# Mutating a nanobody against the Smr domain of SmrB

The target is the Smr domain of the ribosome rescue factor SmrB from Buchnera aphidicola subsp. Acyrthosiphon pisum. The site spans several strands and the neighbouring loops and helical surface.

Target sequence: IDLHGLTQHQAQQALGELITTCQKEKIFCAHIMHGHGKHILKKQTPFWLSQHPDIIAFHEAPKFFGSDAAIIVIIE

The binder is a 122-residue nanobody with three binding loops, CDR1 to CDR3.

Starting sequence: QVQLQESGGGLVQPGGSLRLSCAASGFTSDNYLASWVRQAPGEGREWVSDIIWSDDTTYYADSVKGRFTIARDNVKNTLYLLMDSLKSDDTAVYYCARDRGKSTPGLIRLYWGQGTQVTVSS

Backbone model:
């Protein structure tokens, strides 16, 4: 999913919908692109993920797949 | 035919070492990601480590950094977890997970093994 260019509200909503869809489809790993921009989503996305009870883990994507502009999420 | 089977668990004293293996059938060696996750009795799943299959980029939970090593053998199509300096808090069933292959970054379906028990007790 690509959150780049979304408002904080839009991004948080899209993230919640993505997680719900992954759980329904039994998809347990996802990539979240947030970009760099003014660093708002770069800071907010890990915060929202850390608060979600169904996220097992998240960390930066590897260098060739977005690095610090993207997050890999492991979903329960 | 898609199957992951963990092995190498057992009973070990604190400070000991174990190597877990995760054998795969029906998987190709061009998968994107593999993981180890553990579950202690009465607790939820706790993530341990990820590896990016293509370039060996590795990630570890803070609780295991410096003690555990995730590795893969592309020829044997096998995932490993090398555990050193084991502590009683490491007691859990350890599960491997990985995608079946030909996956790209995006939404990735992981398949899970049946688990292998690791018990660290004096």

Both chains are numbered sequentially, without an antibody numbering scheme. Every structure and every effect on binding here is a computational prediction, not a measurement. Each round mutates the reference, the best design so far.

## Round 1: Tyr32Leu, Asp55His, Pro105Thr, Arg109Glu

With these four mutations introduced, predicted affinity falls sharply. In the reference, binder Tyr32 hydrogen-bonds to target His31, binder Pro105 rests against target His31 and Phe65, and binder Arg109 bonds to the backbone of target Glu25 and Lys26. The mutant cannot be placed reliably on the target, so contacts cannot identify the cause. The starting design remains the reference.

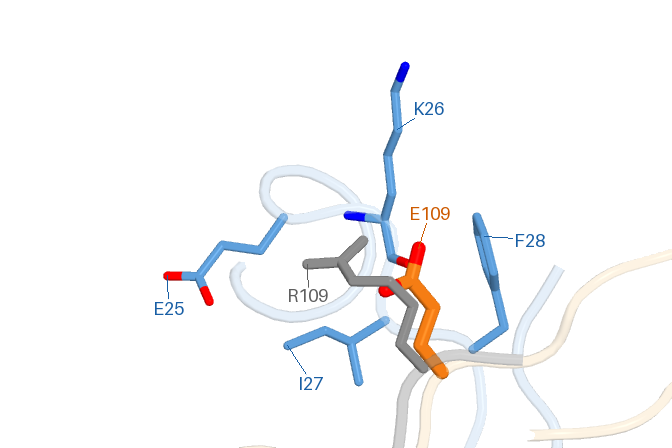
Arg109Glu beside target Glu25, Lys26, Ile27 and Phe28, with the old side chain gray, the new one orange and target residues blue. These views use one predicted model apiece and draw its polar contacts as dashes; the discussion ignores those that don't recur across predictions.

## Round 2: Ile52Trp, Asp55Leu, Pro105Val, Leu107Met

With these mutations applied, binding is predicted to be maintained. Binder Trp52 and Leu55 cover more of the target loop bearing Pro62 and Phe65, Val105 keeps the proline's partners, and Met107 trades target Ala30 for Cys22. Binder Tyr32, however, loses its hydrogen bond to target His31 and some packing. The gains and losses may cancel, and the reference stays.

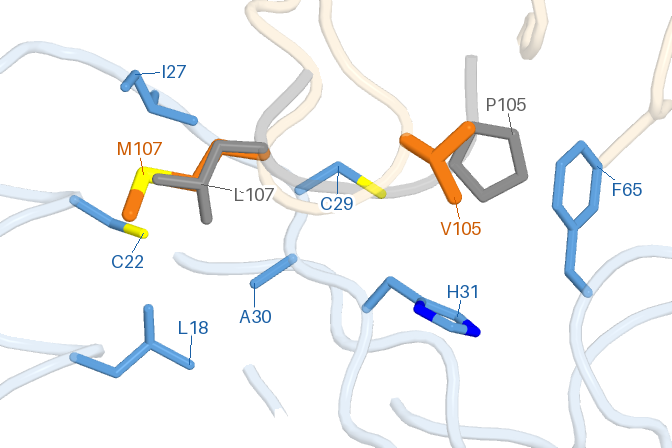
Leu107Met and Pro105Val among target residues including Cys22, Ile27, His31 and Phe65.

## Round 3: Tyr32Gln, Asp50Met, Ser54Gly, Leu110Phe

The computed verdict on this set is a gain. The binder shifts, and its residue 32 leaves target His31, Phe65 and Ile72 for Pro62. Binder Met50 exchanges the aspartate's hydrogen bond to target His59 for nonpolar contact with Ile74. Binder Phe110 lies against target Phe28 and Cys29 as the leucine did, while position 54 makes no lasting contact.

Framework residues Val37 and Trp47 now reach target Phe28 and Ile74, respectively. Better burial of this hydrophobic surface may explain the gain, although no single mutation can be credited. All four enter the reference.

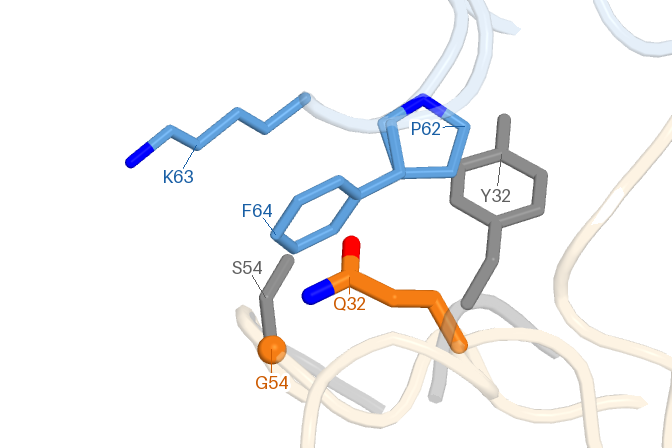
Tyr32Gln and Ser54Gly with target Pro62, Lys63 and Phe64, the old binder superimposed on the new pose.

## Round 4: Asp30Ser, Met50Asp, Ile52Phe, Pro105Gly

This combination is modelled as affinity-reducing. The pose moves again. Binder Asp50 regains its bond to target His59 but gives up Ile74, and binder Ser30 loses target Phe64. Binder Gly105 keeps a backbone hydrogen bond to target Ile1 without the proline's packing against Ile1 and Met33. These losses may outweigh the wider reach of binder Phe52 across target Pro62, Phe64 and Phe65. None of the mutations is kept.

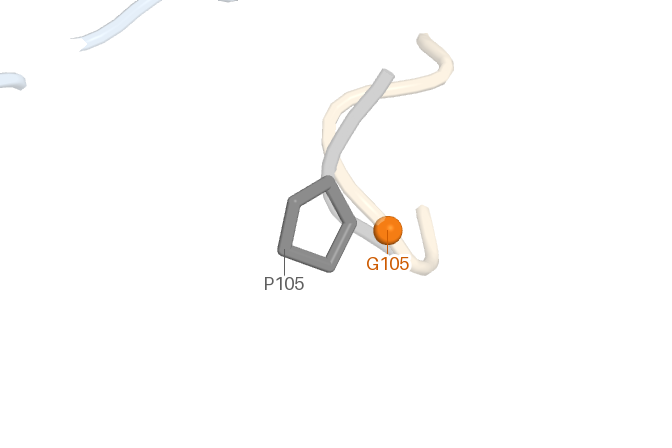
Pro105Gly, with the old binder superimposed on the new pose and no target residue near enough to draw.

## Round 5: Thr28Ser, Ile52Tyr

The expected effect of this pair on affinity is beneficial. Binder position 28 has no stable target contact before or after. Binder Ile52 reaches only target Pro62, whereas Tyr52 also meets Phe64 and Phe65. An aromatic ring offers a broad face to proline and phenylalanine rings, making tyrosine the likelier contributor, though it is not tested alone. Both mutations are carried forward.

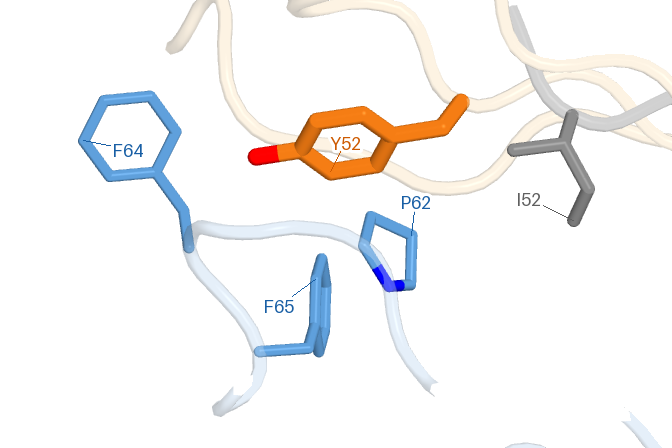
Ile52Tyr with target Pro62, Phe64 and Phe65.

## Round 6: Asp30Ser, Ala34Ser

With these two serines introduced, predicted affinity falls. Neither position engages the target steadily in either design, so direct contacts do not explain the result. The effect may be indirect: binder Pro105 loses its backbone bond to target Ile1, and binder Leu107 leaves target Thr21 and Cys22. The reference is unchanged.

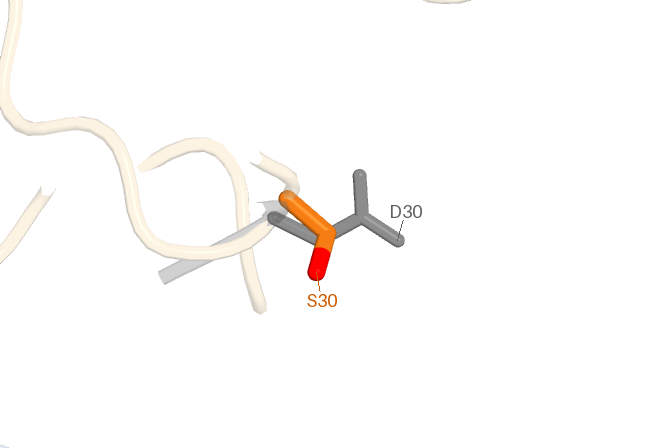
Asp30Ser, with no target residue near enough to draw.

## Round 7: Ile108Met, Arg109Glu

With this pair applied, modelled binding stays about the same. Binder Met108 preserves the backbone hydrogen bond to target Cys29 and the packing along Cys29, Ala30 and His31, and adds Phe65. Binder Glu109 forfeits the arginine's salt bridge to target Glu25 and its contact with Ile27. Either that bridge contributes little, as is common for exposed ion pairs, or methionine compensates. Neither mutation is adopted.

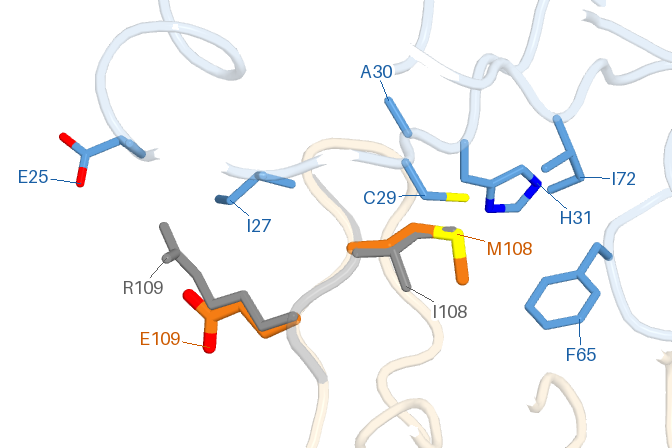
Ile108Met and Arg109Glu with target residues including Glu25, Ile27, Cys29, His31 and Phe65.

## Round 8: Asp99Met, Gly106Ser

The computed verdict on these mutations is neutral. Binder Met99 settles against target Phe65, which the aspartate only grazes. Binder Ser106 retains the backbone bond to target His31 and adds a hydrogen bond to the backbone of Ile1. Meanwhile, binder Leu33 and Pro105 lose, respectively, packing with target Phe65 and a bond to Ile1, so the new contacts may merely replace old ones. The reference stands.

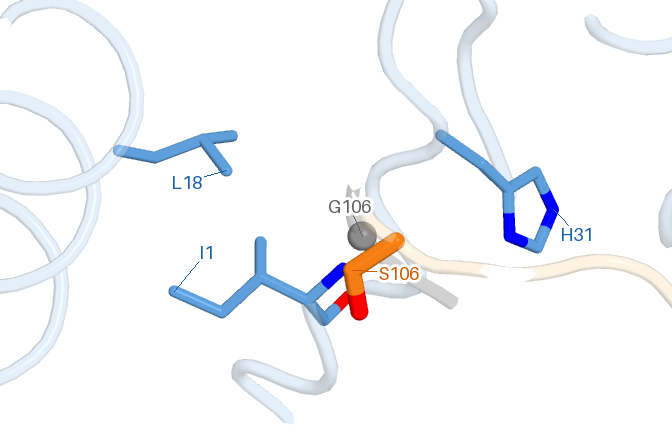
Gly106Ser with target Ile1, Leu18 and His31.

## Round 9: Pro105Thr, Arg109His

This pair is modelled as affinity-enhancing. Binder Thr105 keeps the backbone bond to target Ile1 but sheds the proline's packing. Binder His109 lacks the salt bridge to target Glu25 and only brushes Ile27. These local losses do not explain a gain.

Elsewhere, binder Lys102 now lies against target Phe64 and hydrogen-bonds to its backbone, suggesting that CDR3 settles differently. Both mutations join the reference. Pro105Thr also appears in round 1, a reminder that a group's outcome need not apply to each member.

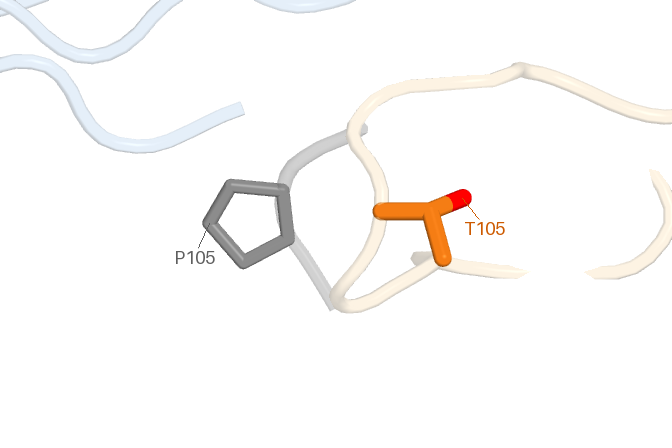
Pro105Thr, with the old binder overlaid on the new pose and no target residue close enough to show.

## Round 10: Tyr52Ile, Thr105Phe

The expected effect of these mutations on affinity is strongly detrimental. In the current reference, binder Tyr52 hydrogen-bonds to target His59 and contacts His59, Pro62 and Phe65. Isoleucine, with neither ring nor hydroxyl, keeps only Pro62. Binder Phe105 loses the backbone bond to target Ile1 and scarcely reaches Ile1 and Leu18. Either change could be responsible, and neither is kept.

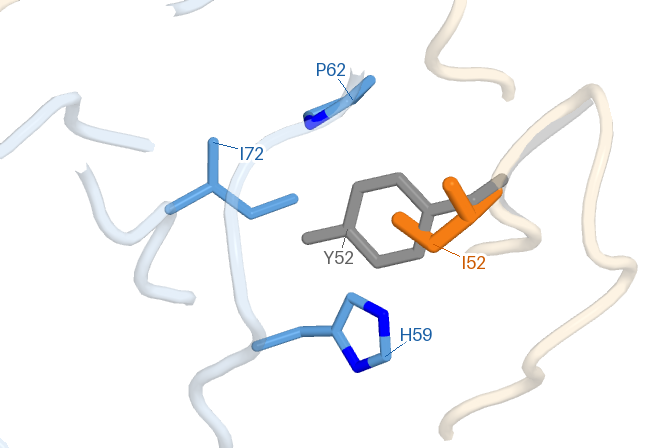
Tyr52Ile with target His59, Pro62 and Ile72, the old binder overlaid on the new pose.

## Round 11: Leu33Ser, Lys102Glu

With these mutations introduced, predicted affinity drops steeply. In the reference, binder Leu33 and Lys102 both touch target Phe65, and the lysine also bonds to the backbone of Phe64. Serine offers less nonpolar surface, and a glutamate side chain cannot donate a hydrogen bond as lysine can. A weaker hold on this loop is plausible, but the mutant yields no dependable pose to check. The reference stays.

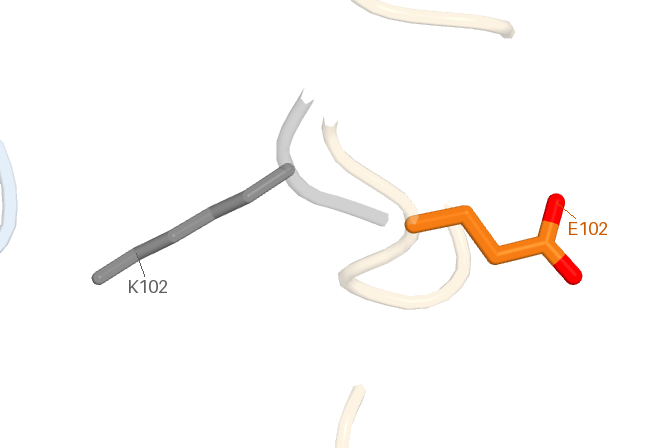
Lys102Glu, with the old binder superimposed on the new pose and no target residue within drawing range.

## Round 12: Ser35Phe, Tyr52Met, Lys102Ile, Leu107Phe

With this set applied, binding is predicted to be greatly reduced. It replaces binder Tyr52 and Lys102, which both hydrogen-bond to the target. It also adds bulk where binder Ser35 meets target Phe28 and binder Leu107 meets target Thr21 and Ile27. Crowding and lost bonds are both possible causes, but the mutant's placement is too uncertain to tell. The set is discarded.

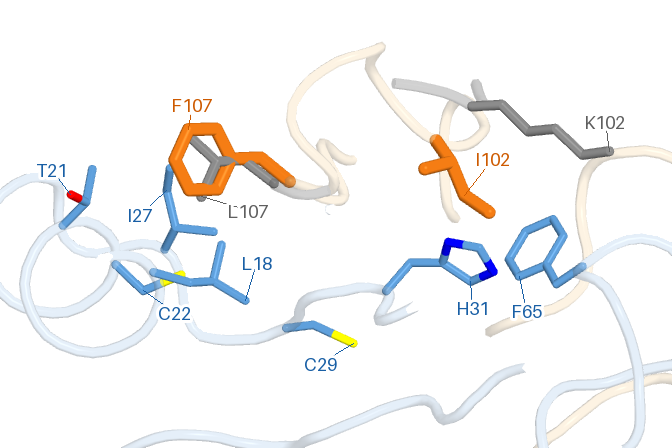
Leu107Phe and Lys102Ile with target residues including Thr21, Cys22, Ile27 and Phe65.

## Round 13: Asp30Val, Gly106Trp

The computed verdict on this pair is a large loss. Binder Val30 gives up only a glancing contact with target Phe64. Binder Trp106 retains the backbone bond to target His31 and adds packing against Ile1, Asp2 and His31. Yet binder Gln32 loses target Phe64 and Phe65, and binder Trp47 loses target Phe28. Accommodating the large ring may disturb the wider interface, despite some new contacts there. The reference is retained.

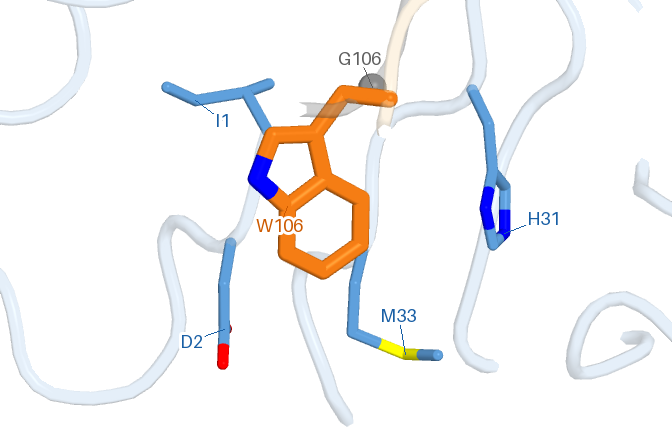
Gly106Trp with target Ile1, Asp2, His31 and Met33.

## Round 14: Gln32Leu, Tyr52Ile, Arg100Ser, Thr105Phe

The predicted effect of these four on affinity is severely detrimental. As in round 10, binder Ile52 keeps only target Pro62, binder Phe105 loses the bond to target Ile1, and binder Lys102 loses its bond to target Phe64. Binder Leu32 swaps target Phe65 for Pro62, while position 100 has no persistent contact. The repetition points to the shared pair of mutations without separating them. None is adopted.

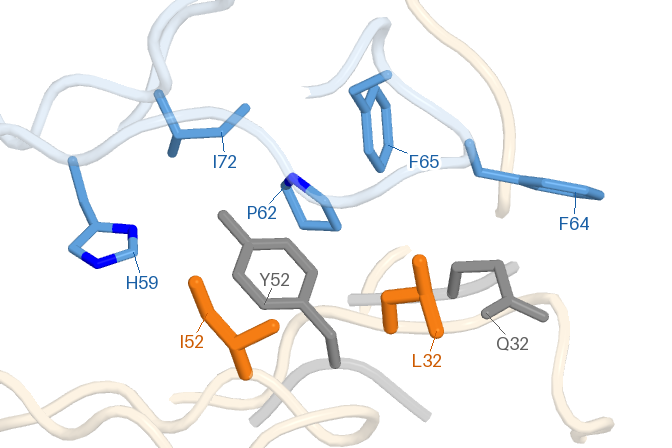
Tyr52Ile and Gln32Leu with target His59, Pro62, Phe64, Phe65 and Ile72.

## The resulting design and what the target wants

The best design comes from round 9 and carries Thr28Ser, Tyr32Gln, Asp50Met, Ile52Tyr, Ser54Gly, Pro105Thr, Arg109His and Leu110Phe. Its predicted binding is far better than that of the starting design, and its interface is modelled with confidence.

Final sequence: QVQLQESGGGLVQPGGSLRLSCAASGFSSDNQLASWVRQAPGEGREWVSMIYWGDDTTYYADSVKGRFTIARDNVKNTLYLLMDSLKSDDTAVYYCARDRGKSTTGLIHFYWGQGTQVTVSS

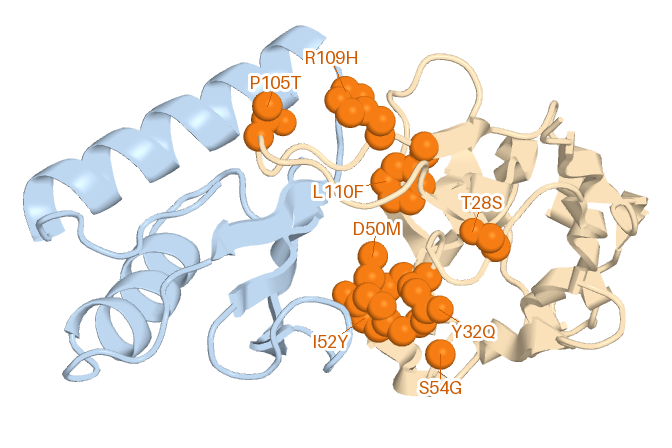
The final complex, with the target pale blue, the binder pale orange and side chains that differ from the start as orange spheres.

The predictions favor a CDR3 that binds through its backbone, with Thr105, Gly106 and Ile108 hydrogen-bonded to target Ile1, His31 and Cys29. A small residue suits binder position 106 and a hydrophobic one suits 108, while the salt bridge from 109 appears dispensable.

They also favor nonpolar cover for target Phe28 and Ile74, supplied by binder Val37, Trp47, Met50, Phe110 and Trp112. Along the target stretch from His59 to Phe65, the preferred binder arrangement is Tyr52, offering both ring and hydroxyl, supported by Gln32, Leu33 and Lys102.

The binder changes to avoid, all judged only in combinations, are bulky aromatics at 35 or 105 to 107, isoleucine or methionine in place of Tyr52, and serine at 33 with glutamate at 102.